The surface this nanobody covered was mostly helical: a patch of small alanine side chains bordered by a lysine and a tryptophan, with a leucine- and proline-bearing loop and an acidic stretch nearby. It belonged to a DUF6086 family protein from Actinomycetes, and the sequence used may be just one domain.

Target sequence: MSQYYEMDGETLWNPATGVSRLFLRQVADFEAELGLPSGIGPMTGDESELDAVAFGAFVKALSAWYQGLHHPVLRALSEGFVVAVLALADRAGTAWGEDVSDPQLRERVPELLRSMAR

Starting nanobody (VHH): QVQLVESGGGLVQPRGSLRLSCAASGFTDPIVFMSWYRQAPGKEREMVSTIFFKDGGTNYSDSVKGRFTISRDNAKNTVYLHMNSLKPEDTAVYYCNALTRKLNPWGQGTQVTVSS

Computed backbone of the complex, before any changes:
Amino acid sequence: MSQYYEMDGETLWNPATGVSRLFLRQVADFEAELGLPSGIGPMTGDESELDAVAFGAFVKALSAWYQGLHHPVLRALSEGFVVAVLALADRAGTAWGEDVSDPQLRERVPELLRSMAR
Amino acid sequence: QVQLVESGGGLVQPRGSLRLSCAASGFTDPIVFMSWYRQAPGKEREMVSTIFFKDGGTNYSDSVKGRFTISRDNAKNTVYLHMNSLKPEDTAVYYCNALTRKLNPWGQGTQVTVSS
């Protein structure tokens, strides 16, 4: 029915299982694209544990990568996932503001956070 | 013992040019990217430019696009920031930053001053 994304004993996000499965497939795709583990653990008992150090590196790499994209179709395919990861970072207390100057990302993160169940 | 050592900062006139260098040493994991950030007095630190080591992909903040170029010397693990058409607004401490799977170290910074 739903799954949990957690870090250090705190629930960051509690999506429906369908949303969660799509997100995790995208996580795997972007891990491959960036050549980095995400720090977002596999589902065990409907819970994913986030590793703060690895997730912080992933957030930094993903945001730098996205802001360097000039290909409009690639930006369109990537934007939703990037916004979701930044929203998760914001809840985790992972600093992202000094790394992200793109105004659309800064606008969309708070918008998505209003729809992300805890 | 990872180290990032910046050099090349200084005093320059408006519309002048300057080249910053960042030498990386002691890294055992592959570097994902290296970046330049800057911090002007009373302002938050901001990203200036990044170069990815995998494919050489680059990005630039809007404030420097077309004026600054980031490049890398593959043989030396050294990254450069070529700054052209400098403006007083570019006055800041410039920091080198690197990312690996495990580490995100910073250099000590180098001062760039563009005087009118």

All structures and binding effects here came from computation, not from experiment. Numbering is sequential along each chain and follows no antibody scheme.

At the start, the binder's F33, F52 and L99 covered the target's alanine patch (A57, A61, A64), V32 and R101 met the target loop around L36, and framework Y37 and R45 engaged target E98 and D99. A script made each variant from the best design so far, the incumbent.

The first variant was G57→L + L99→M. In CDR2, G57 had no stable contact, while L99 in CDR3 rested on target A57 and A61. Scored against the starting design, its predicted binding was judged better, and both edits were kept. L57 reached target W65 and G68, M99 lay across target L36, A57 and K60, and binder T50 gained target A64, although R101 lost target L36. Broader nonpolar coverage probably helped, but neither edit could be credited alone.

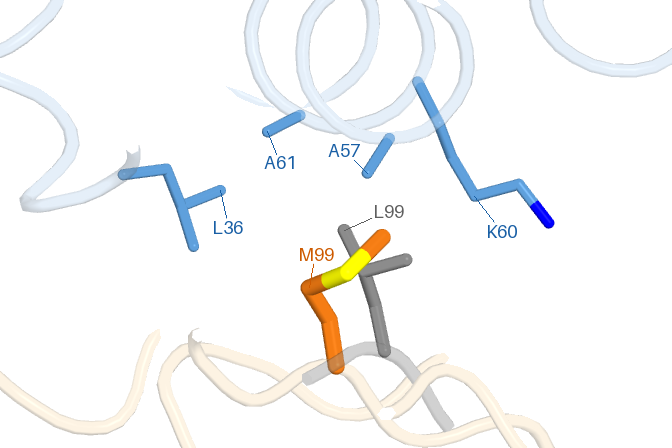
L99→M beside target L36, A57, K60 and A61, with the old side chain gray, the new one orange and target residues blue. Throughout, dashed lines are the polar contacts of just the one model drawn; the discussion ignores those that don't recur across predictions.

Next came N59→F + T100→F. N59 hydrogen-bonded to the backbone of target A64 and lay against Q67 and G68; T100 only grazed target L36. Incorporating the pair was predicted to reduce affinity sharply. No reliable binding arrangement emerged. Phenylalanine cannot make that side-chain hydrogen bond, though the bulk of either ring could also have been responsible.

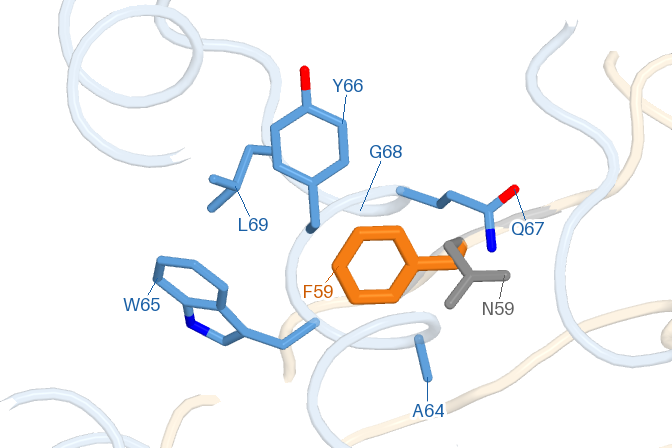
N59→F overlaid on the earlier pose, with target A64 through L69.

V32→A + F52→Q changed the valine touching target L36 and the ring covering target A64 and W65. Modelled binding came out weaker than for the incumbent. The nanobody sat differently, its A32 making no lasting contact and its Q52 just brushing target A32 and G35. Removing two hydrophobic supports together plausibly undid the original placement.

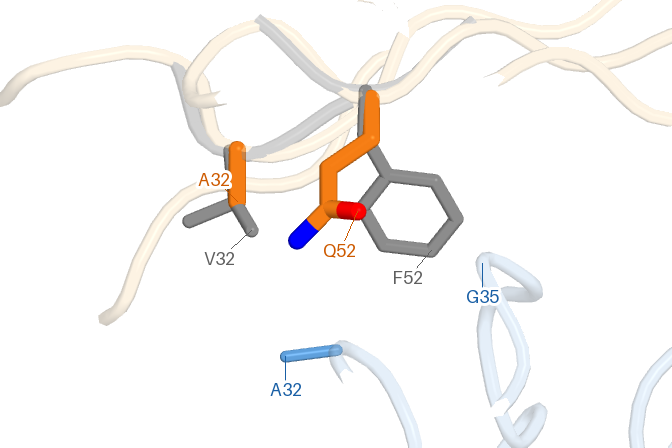
V32→A + F52→Q near target A32 and G35, with the old binder overlaid on the new pose.

N104→Y replaced a CDR3 asparagine that scarcely reached target K60. Against the incumbent, its computed binding was judged worse. The tyrosine did settle against target V53 and A57, so the contacts left the loss unexplained.

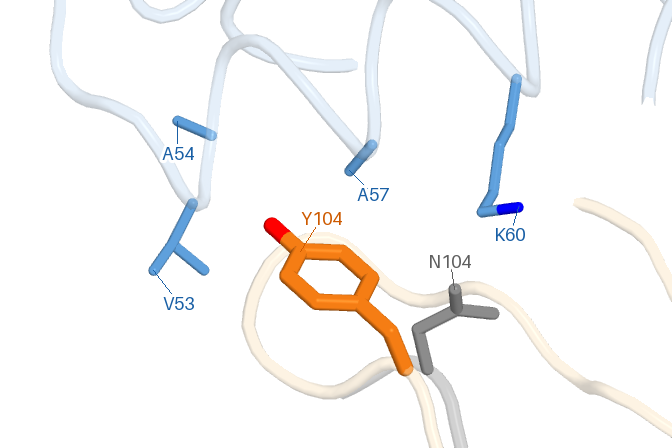
N104→Y with target V53, A54, A57 and K60.

F52→E + N59→A altered the ring on target A64 and W65 along with the asparagine bonded to that alanine's backbone. These edits were expected to cut affinity greatly, and the binder could not be placed with confidence. A charge on a nonpolar patch and a missing hydrogen-bonding group were both likely costs, inseparable here.

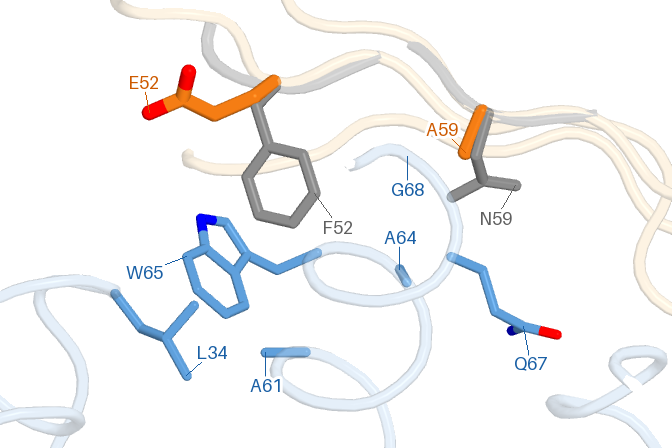
F52→E + N59→A overlaid on the earlier pose, with target L34, A61, A64, W65, Q67 and G68.

N59→S changed that asparagine alone, with its bond to target A64 and its contacts with Q67 and G68. Predicted binding came out stronger, making this the incumbent. Serine kept the backbone hydrogen bond and nestled against target A64 itself, while binder F52 gained target A61. A shorter polar side chain may have let CDR2 fit the helix more closely.

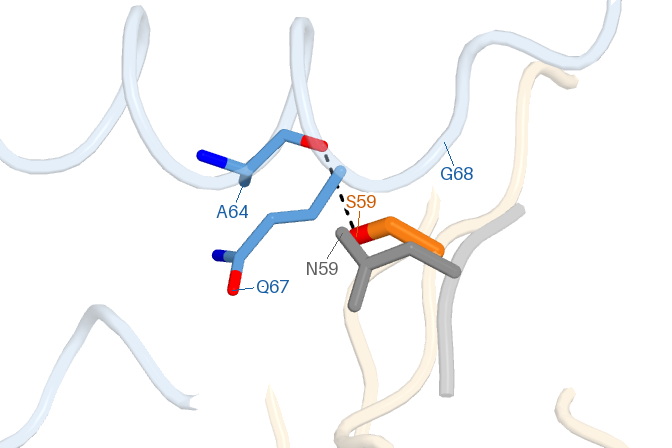
N59→S with target A64, Q67 and G68.

R101→E reversed the charge of a CDR3 residue that hydrogen-bonded to the backbone of target G35. The variant's modelled binding was judged worse. Glutamate touched target P37 but lost the bond, presumably because a carboxylate cannot donate a hydrogen to a backbone carbonyl. A new contact between binder S59 and target Q67 did not make up the difference.

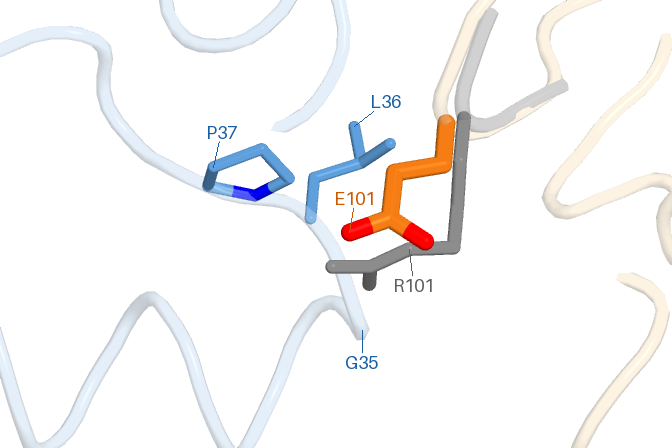
R101→E with target G35, L36 and P37.

F33→L swapped out the CDR1 ring lying on target K60 and A61. Incorporating it was predicted to boost affinity, and it was carried forward. Leucine touched only target A61, but binder Y37 now pressed against target D99 and L57 regained contact with target G68. The smaller side chain perhaps let the surrounding interface settle, even though binder R45 came near the like-charged target K60.

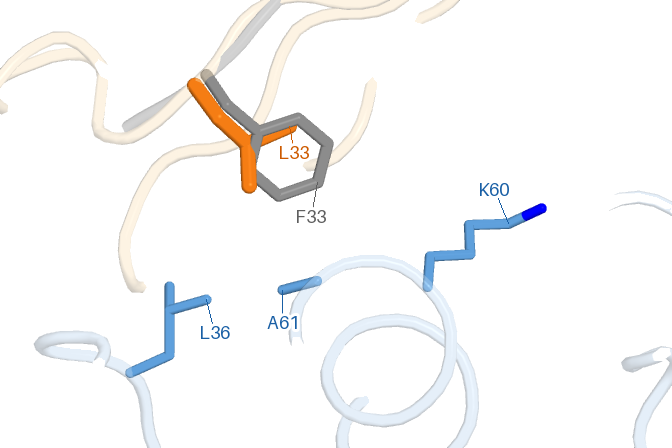
F33→L with target L36, K60 and A61.

L33→Y + N104→I replaced the leucine on target A61 and an asparagine skimming target A57 and K60. Computed binding came out far weaker. The nanobody shifted: Y33 hydrogen-bonded to target E31 and the S38 backbone and leaned on P37, while I104 met target G39 and D51. A large, polar-tipped ring may have suited the alanine patch poorly, but the isoleucine could have contributed too.

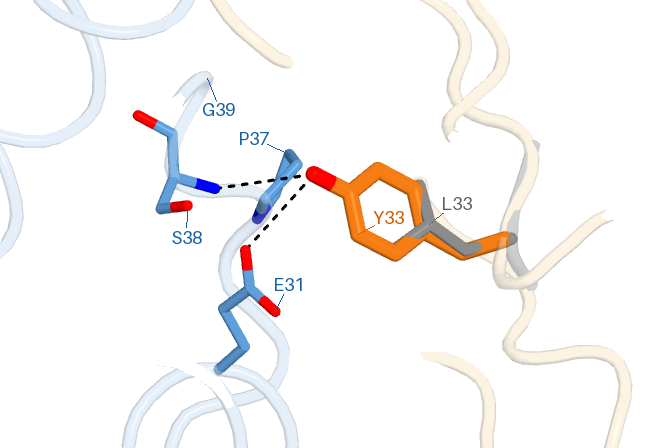
L33→Y with target E31, P37, S38 and G39, the old binder overlaid on the new pose.

T50→M lengthened a CDR2 side chain resting on target A64. Compared with the incumbent, its predicted binding was judged much worse. Methionine still touched only that alanine, and binder Y37 lost its packing against target D99. There was probably too little room for the longer chain.

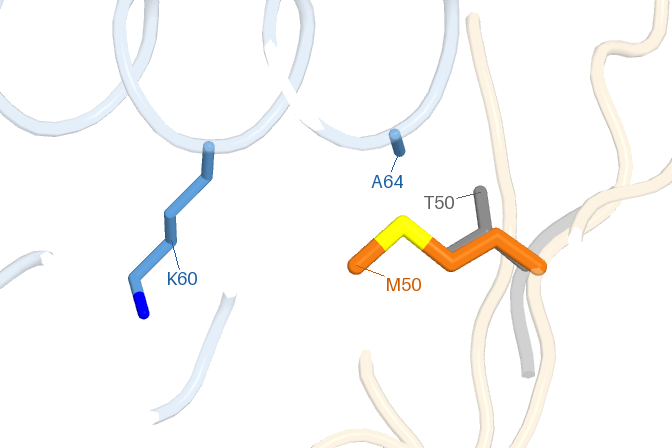
T50→M with target K60 and A64.

S59→G removed the side chain that both touched target A64 and bonded to its backbone. The edit was expected to reduce affinity severely. Glycine made only glancing contact with target A64 and G68, and packing was lost between binder Y37 and target D99 and between binder L57 and target G68. This single edit gave the clearest sign that the hydrogen bond mattered, although glycine's flexibility may have added to the damage.

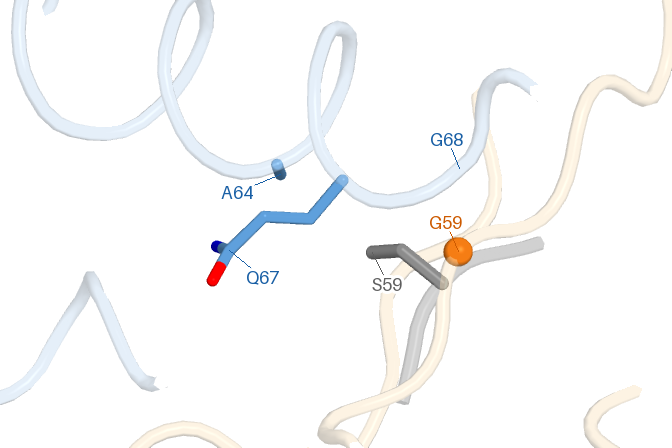
S59→G with target A64, Q67 and G68.

T50→W put an indole in place of the threonine on target A64. Modelled binding came out much weaker, with no dependable placement of the binder. As with methionine, crowding against the helix was the likely cause.

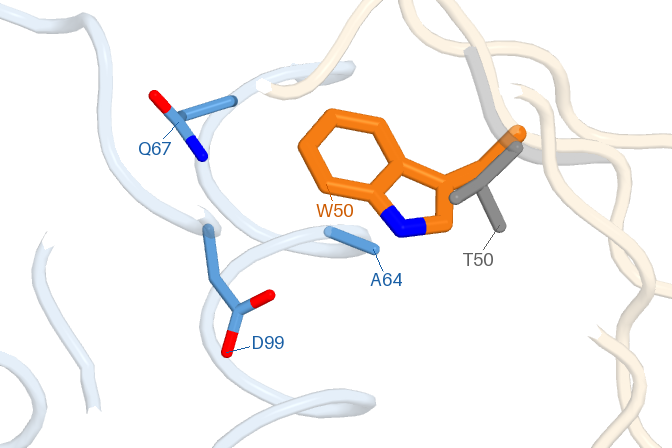
T50→W overlaid on the earlier pose, with target A64, Q67 and D99.

R101→F exchanged the arginine that bonded to the target's G35 backbone and lay against P37. Its computed binding was judged worse than the incumbent's. The ring kept the proline contact but not the hydrogen bond, and binder Y37 no longer packed against target D99. Together with the glutamate result, this suggested that touching the proline was not enough.

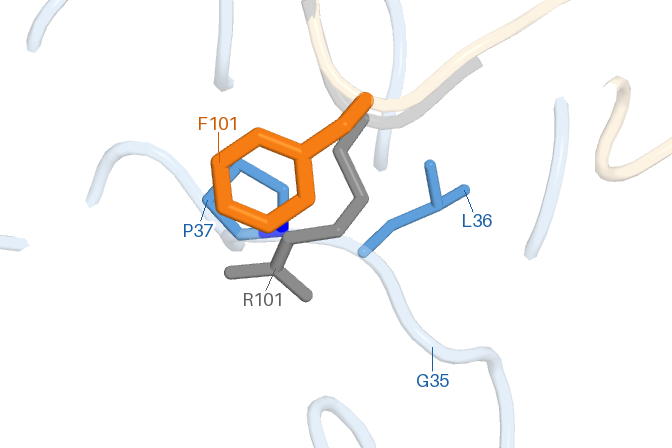
R101→F with target G35, L36 and P37.

T50→S took a methyl group from the threonine on target A64. Incorporating it was predicted to leave affinity essentially unaltered, so threonine stayed. Serine hardly reached that alanine, but binder L33 now did and F52 gained target A61, possibly compensating. Binder Y37 lost its packing against target D99 here too, so that loss alone was a poor explanation for other variants' declines.

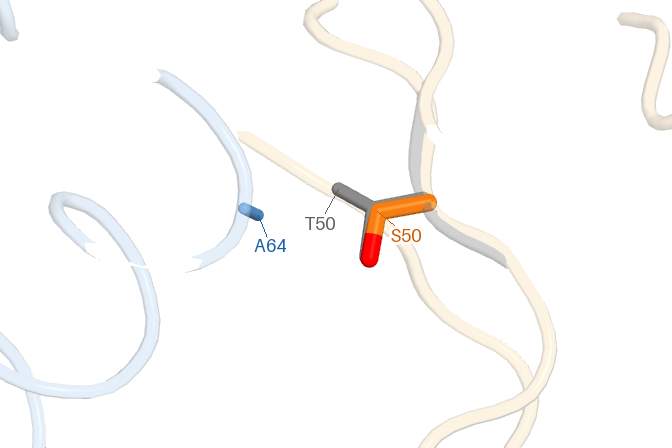
T50→S with target A64.

L33→V shortened the leucine on target A61. Predicted binding came out weaker than for the incumbent. Valine made no consistent contact and seemed too short to reach the helix. Although binder F52 picked up target A61, two hydrogen bonds disappeared: binder D62's backbone to target S101, and R101 to target G35.

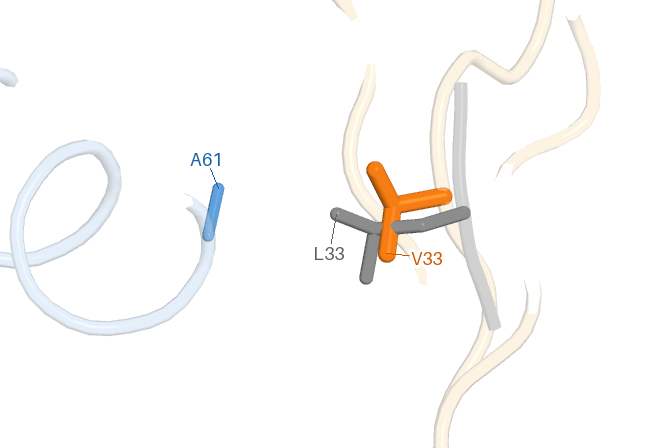
L33→V with target A61.

L57→E put an acid where leucine covered target W65 and G68. The variant's modelled binding was judged worse. Glutamate found no steady partner, binder Y37 lost its packing against target D99, and D62 lost its bond to target S101. A carboxylate probably preferred water to this nonpolar edge.

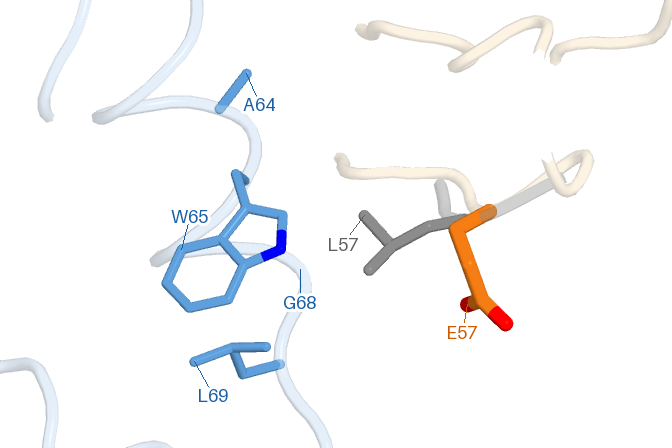
L57→E with target A64, W65, G68 and L69.

L33→I replaced the leucine on target A61 with its isomer. This was predicted to reduce affinity. Isoleucine kept that contact, and only binder Y37's packing against target D99 was lost, so the contacts explained little. Branching next to the backbone, shared with valine, may have fitted less well.

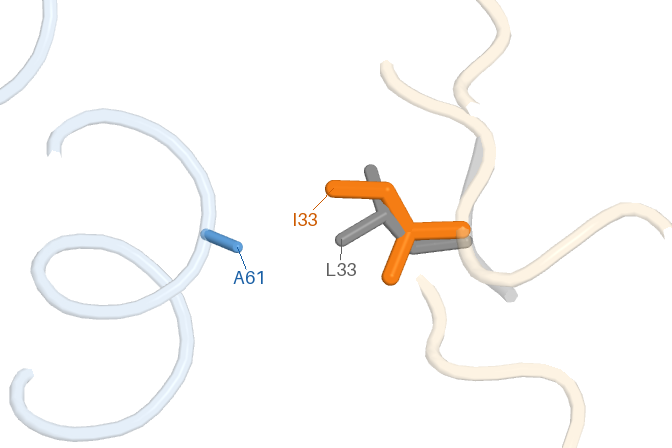
L33→I with target A61.

The best design overall carried F33→L + G57→L + N59→S + L99→M. Its predicted binding was far better than the starting nanobody's, and its interface was modelled with confidence.

Final sequence: QVQLVESGGGLVQPRGSLRLSCAASGFTDPIVLMSWYRQAPGKEREMVSTIFFKDGLTSYSDSVKGRFTISRDNAKNTVYLHMNSLKPEDTAVYYCNAMTRKLNPWGQGTQVTVSS

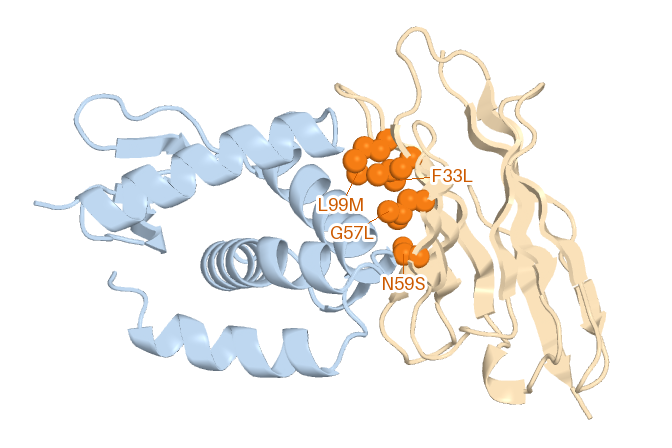
The whole final complex, target pale blue and binder pale orange, with side chains that differ from the start as orange spheres.

For this target, the predictions favored closely fitted nonpolar side chains over the helix: leucine at binder position 33 on target A61, phenylalanine at 52 on target A64 and W65, and leucine at 57 on target W65 and G68. Binder M99 and V32 extended that cover to target L36, though they, like F52, were only edited in pairs.

They also favored two hydrogen bonds to the target backbone, from a small polar residue at binder 59 (serine ahead of asparagine) to target A64 and from arginine at 101 to target G35. Binder position 50 did best small, as threonine or serine. Framework Y37, R45, M47 and D62 held target E98, D99 and S101 through polar contacts, but were never varied.

The changes to avoid, by these predictions, were bulk at binder 50, valine, isoleucine or a return to phenylalanine at 33, glutamate at 57, tyrosine at 104, and side chains at 59 or 101 unable to bond to the target backbone.